Side-chain requirements for a nanobody against a stress responsive alpha/beta barrel protein

The site on this stress responsive alpha/beta barrel protein from Burkholderiales runs from a helix through a loop into a strand, mixing nonpolar side chains with charged ones and exposed backbone. A binder must cover the nonpolar surface without leaving polar groups buried and unpaired. All structures and outcomes here are computed, with effects on binding inferred from the scored interfaces of modelled complexes and not measured.

Target sequence: MFSHTVLLKFTRSDEDFFKQIRDYTERMRAECDGVKELHFVQNESSRSSGFTHGFITSFVDEAAHDRYQNVPVHIELKQYMMPHVSDLVVLDSTIS

Starting nanobody: QVQLVESGGGLVQAGGSLRLSCAASGSISSSYLIGWYRQAPGKQRELVATIFDDVPGLYADSVKGRFTISRDNAKNTVYLQMNSLKPEDTAVYYCRHALLRGGRLASYWGQGTQVTVSS

Numbering is sequential along each chain, not by an antibody scheme. At the start, the nanobody's Y32, L33, L47, T50 and F52 cover target residues from K78 to H84, while Y37 and R96 hydrogen-bond to the backbone there and just beyond. CDR3 meets the adjoining target strand through L100, G103, R104 and L105. Every substitution is in the nanobody, and each mutant is built on the running best and compared with it.

G103M, in CDR3, leaves predicted binding essentially unchanged. Methionine keeps the backbone hydrogen bond that glycine makes to target V90 and adds packing against that residue. The position evidently has room for a side chain, but the extra contact brings no clear benefit, and the starting design remains the running best.

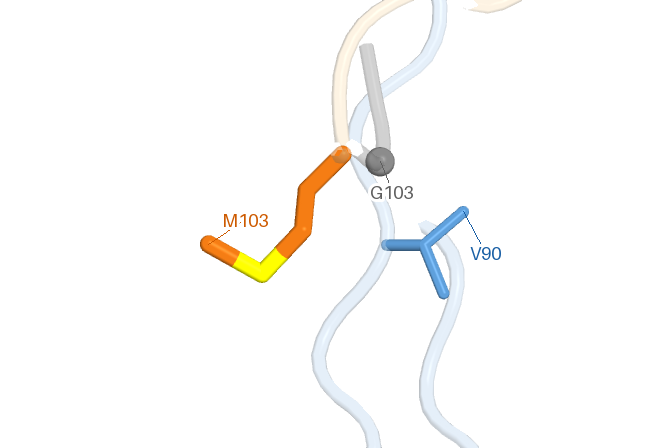
G103M beside target V90, with the old side chain in gray, the new one in orange and target residues in blue. Dashes in these pictures mark polar contacts in a single prediction; the text follows the consensus of the predictions, so the two can differ.

L58W+G103F is level with the running best by the score. In CDR2, L58 only grazes target Q79, Y80 and P83, and tryptophan makes no consistent contact at all. F103 retains the backbone bond to V90, and nanobody R96 gains hydrogen bonds to the backbone of target M82 and P83. Neither substitution is kept.

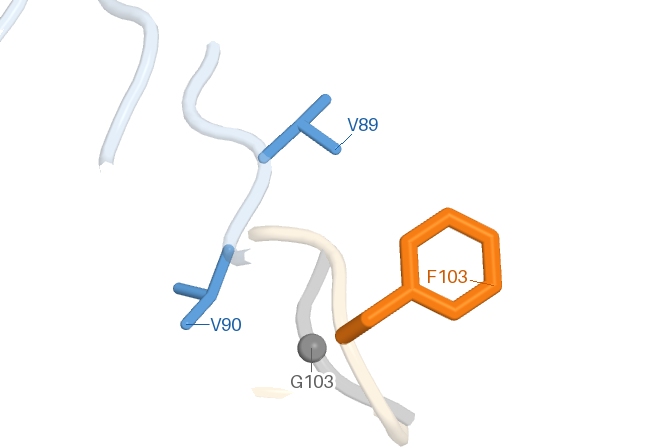
G103F with target V89 and V90.

L105K, in CDR3, is predicted to weaken binding sharply. L105 lies against target M82, V85, D87 and L88 and forms a backbone hydrogen bond with L88, whereas the lysine mutant yields no reliable complex. The likely cause is that a charge replaces a compact hydrocarbon in a largely nonpolar niche, even with acidic D87 nearby.

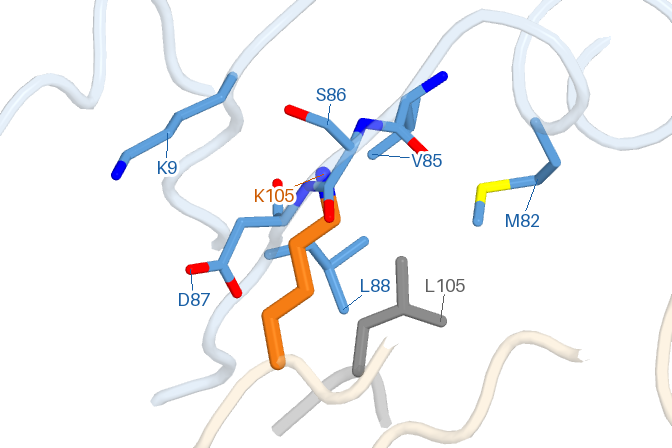
L105K, overlaid on the earlier design's pose, with target M82, V85, D87 and L88.

V55Y+L58Q, both in CDR2, is predicted to strengthen binding. V55 scarcely reaches target Q79, but the larger tyrosine rests on both I75 and Q79 of the helix. Q58 makes only a glancing contact with Q79. Wider coverage of the helix is a plausible explanation, although the two substitutions are not tested separately. This mutant becomes the running best.

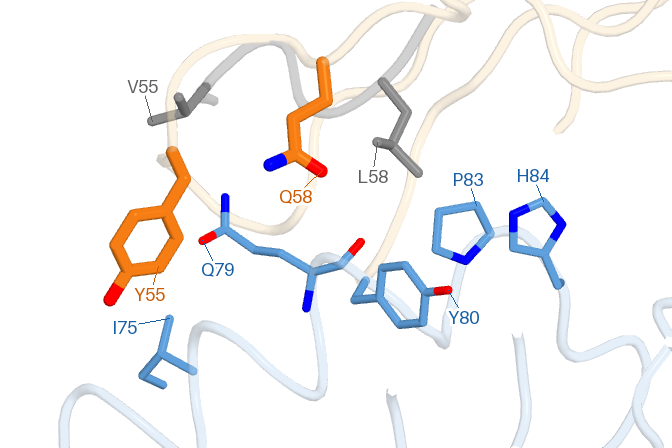
V55Y+L58Q with target I75, Q79, Y80 and P83.

R104F, in CDR3, is far inferior by the score. Arginine forms a salt bridge with target D87 and packs against V89, and with phenylalanine the binding mode becomes uncertain. An aromatic ring could supply nonpolar contact but cannot pair with a carboxylate, which suggests that the charge matters here.

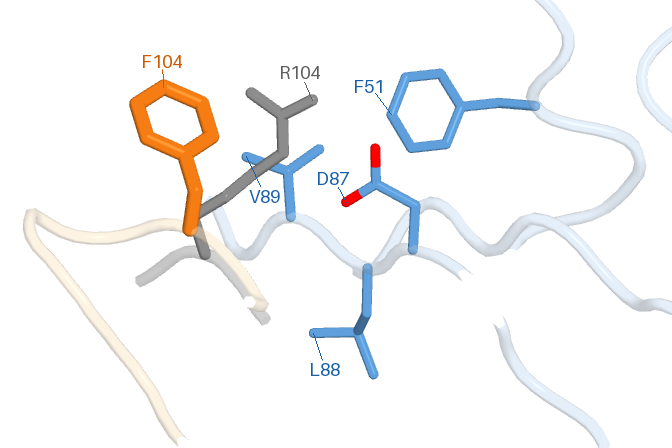
R104F, overlaid on the earlier design's pose, with target F51, D87 and V89.

Y55R+L105I is predicted to weaken binding. R55 keeps the contact with target I75 but loses Q79. I105 touches V85 through L88 but gives up M82 and the backbone bond to L88. Nanobody R104 now bonds to the L88 backbone, while G103 loses its bond to V90. Isoleucine branches closer to the main chain than leucine and may shift the loop along the strand, but R55 could share the blame. Both are discarded.

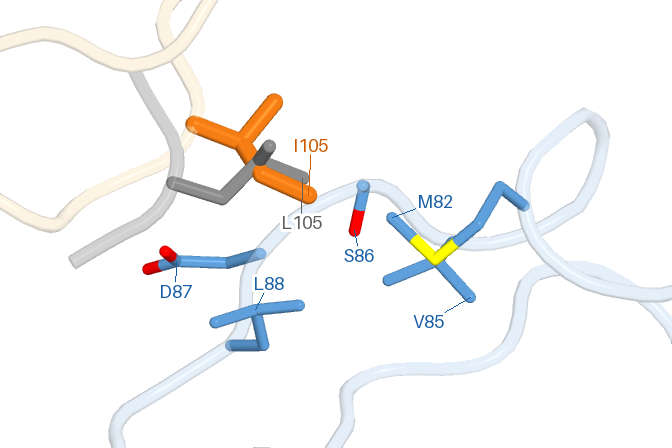
L105I with target M82, V85, S86, D87 and L88.

F52L+Q58K, both in CDR2, has no clear effect on predicted binding. Leucine covers target K78 and Q79 as phenylalanine does. K58 settles against Q79 more fully than glutamine, while nanobody Y55 loses that contact. The changes may offset each other, and the running best stands.

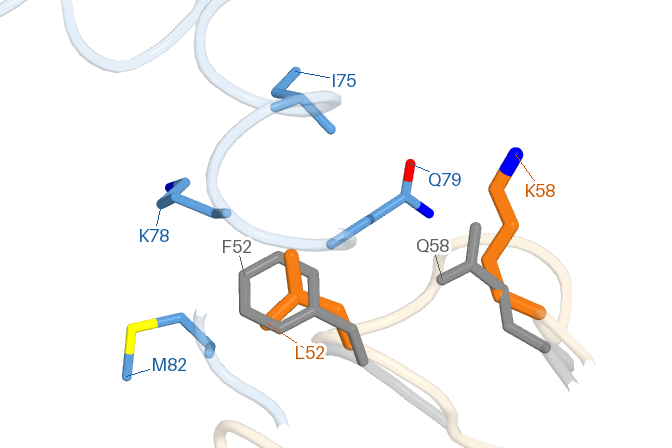
F52L+Q58K with target I75, K78, Q79 and M82.

F52W+Y55K+L105R ranks far below the running best by the score. The original residues contact the target's helix and strand, but the mutant has no dependable pose from which to read new contacts. A positive charge at 105 echoes L105K and could account for the loss, so little can be concluded about W52 or K55.

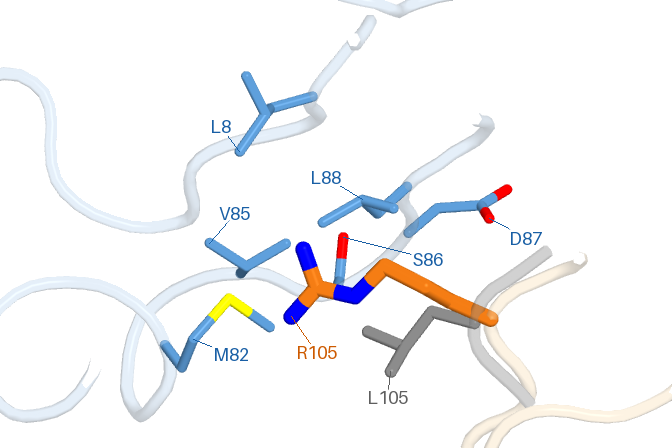
L105R, overlaid on the earlier design's pose, with target M82, V85, D87 and L88.

F52L alone leaves predicted binding about where it was. L52 packs against target K78 and Q79 and also reaches M82, while nanobody Y55 again loses Q79. An aromatic ring thus appears unnecessary at 52, but with no gain the substitution is not adopted here.

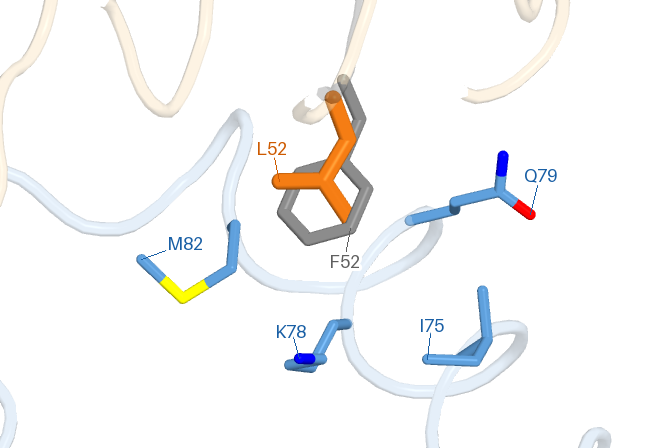
F52L with target K78, Q79 and M82.

P56T+L105V is predicted to weaken binding greatly. In CDR2, proline and threonine alike only brush target Q79. V105 touches S86, D87 and L88 but loses M82, V85 and the backbone bond to L88. Valine is probably too short to fill the niche, though removing proline may also loosen CDR2. Neither change is retained.

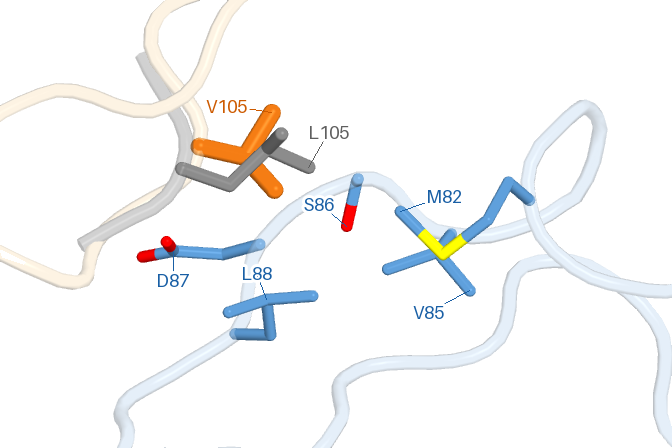
L105V with target M82, V85, S86, D87 and L88.

F52L+Q58K+L100F is superior by the score. L52 contacts target K78, Q79 and M82, K58 lies on Q79, and F100 in CDR3 packs against L88 as leucine did. Three contacts disappear: nanobody Y55 with Q79, G103 with the V90 backbone, and L105 with M82. Because F52L+Q58K was neutral on the same background, L100F appears to make the difference, at least in their company. Its ring may cover L88 better, although the contacts do not establish this. All three substitutions enter the running best.

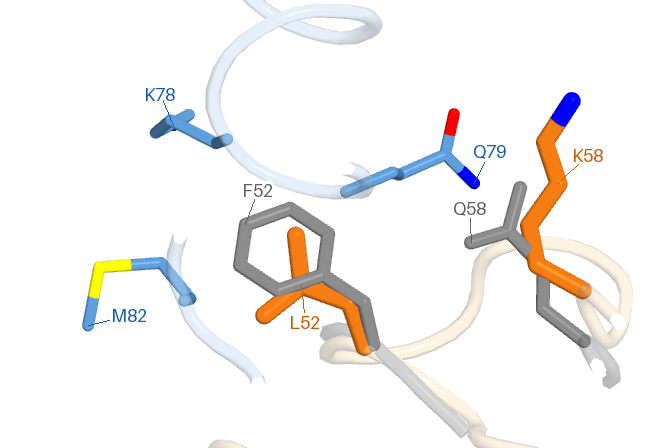
F52L+Q58K with target K78, Q79 and M82.

G103A produces no appreciable change in predicted binding. Glycine now only skims target L88, and alanine restores the backbone bond to V90. Nanobody L105 regains a backbone bond to L88 but loses its packing on V85 and D87. The exchange seems about even, so glycine stays.

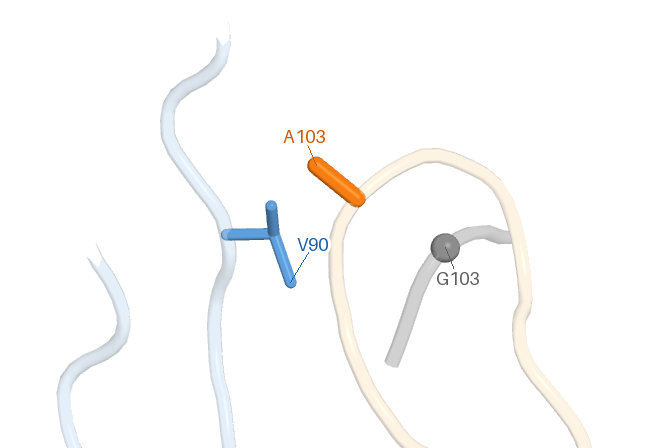
G103A with target V90.

L33K+Y55F+L105K is markedly inferior by the score. Before substitution, L33 in CDR1 covers target P83, Y55 covers I75, and L105 lies on V85, D87 and L88. Afterwards no credible complex is obtained. L105K caused a similar loss alone, so the effects of a charge beside P83 and of removing the tyrosine hydroxyl remain unresolved.

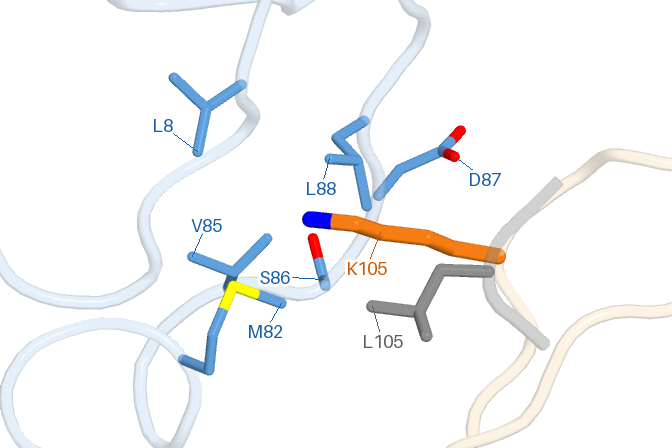
L105K, overlaid on the earlier design's pose, with target M82, V85, D87 and L88.

T50S, in CDR2, is predicted to strengthen binding. Threonine packs against target P83, whereas serine, one methyl group smaller, hardly reaches it. Less contact does not by itself explain a gain, though it may relieve crowding around the proline, which nanobody L33 and L47 also cover. S50 joins the running best.

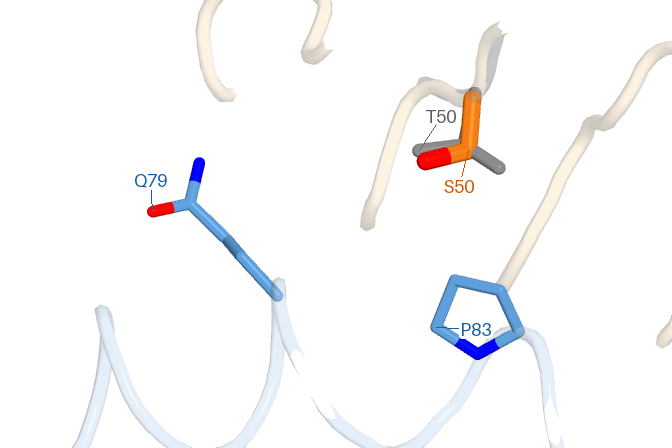
T50S with target Q79 and P83.

R96Y, in CDR3, is predicted to weaken binding severely. Arginine hydrogen-bonds to the backbone of target P83 and V85, while tyrosine makes only marginal contact with V85. Nanobody R104 also loses its packing on V89 and moves away from the like charge of K9. The long arm and multiple donors of arginine seem suited to these backbone carbonyls in a way that a phenol is not, and R96 is retained.

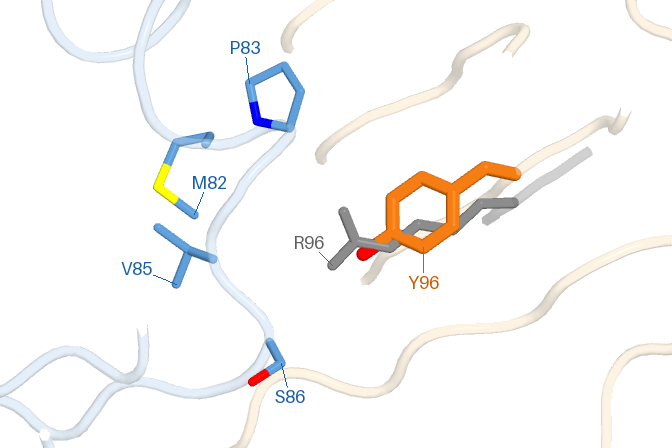
R96Y with target M82, P83, V85 and S86.

S50T+L105G is far inferior to the running best by the score. T50 restores packing on target P83, and G105 loses V85 and keeps only faint contact with D87 and L88. Nanobody F100 gains contacts with M82 and V85, perhaps by moving into the vacated space. Emptying the niche probably contributes much of the loss, but this mutant also reverses the favorable T50S. It is not carried forward.

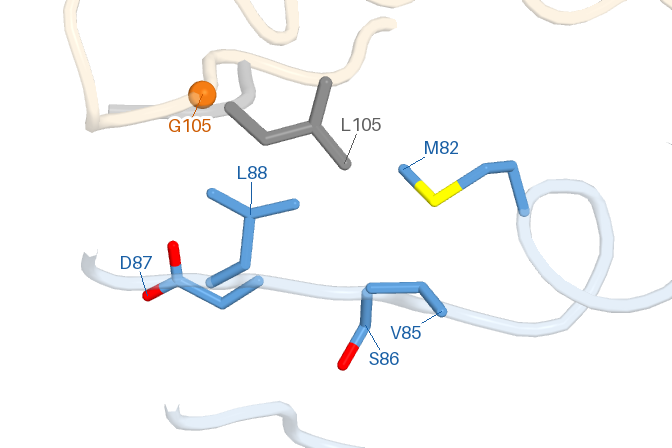
L105G with target M82, V85, D87 and L88.

The best design overall carries T50S+F52L+V55Y+L58K+L100F relative to the start. It is far superior to the starting nanobody by the score, and its interface is predicted with confidence.

Final nanobody: QVQLVESGGGLVQAGGSLRLSCAASGSISSSYLIGWYRQAPGKQRELVASILDDYPGKYADSVKGRFTISRDNAKNTVYLQMNSLKPEDTAVYYCRHALFRGGRLASYWGQGTQVTVSS

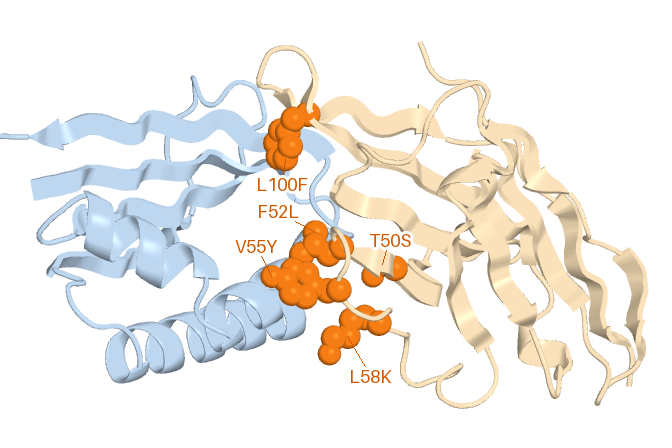
The whole final complex, with the target in pale blue, the nanobody in pale orange and side chains that differ from the start as orange spheres.

The predictions favor a binder that holds the target's loop and strand through three CDR3 residues. R96 donates hydrogen bonds to the P83 and V85 backbone, R104 pairs with D87 despite the nearby K9, and L105 fills the niche by V85 and L88. Aromatic replacements for either arginine are best avoided, as is a positive charge at 105. Every mutant with isoleucine, valine or glycine at 105 also fares worse, though each carries a second substitution.

Around this core, the predictions favor nonpolar cover for the target's helix and L88: leucine or phenylalanine at 52 over K78 and Q79, tyrosine at 55 over I75, and phenylalanine at 100 over L88. The evidence for the last two comes from combined substitutions. Beside target P83, serine at 50 is preferred to threonine, while Y32, L33, Y37 and L47 keep their contacts with M82 to H84. Positions 58 and 103 appear tolerant, and added bulk there offers no clear predicted benefit.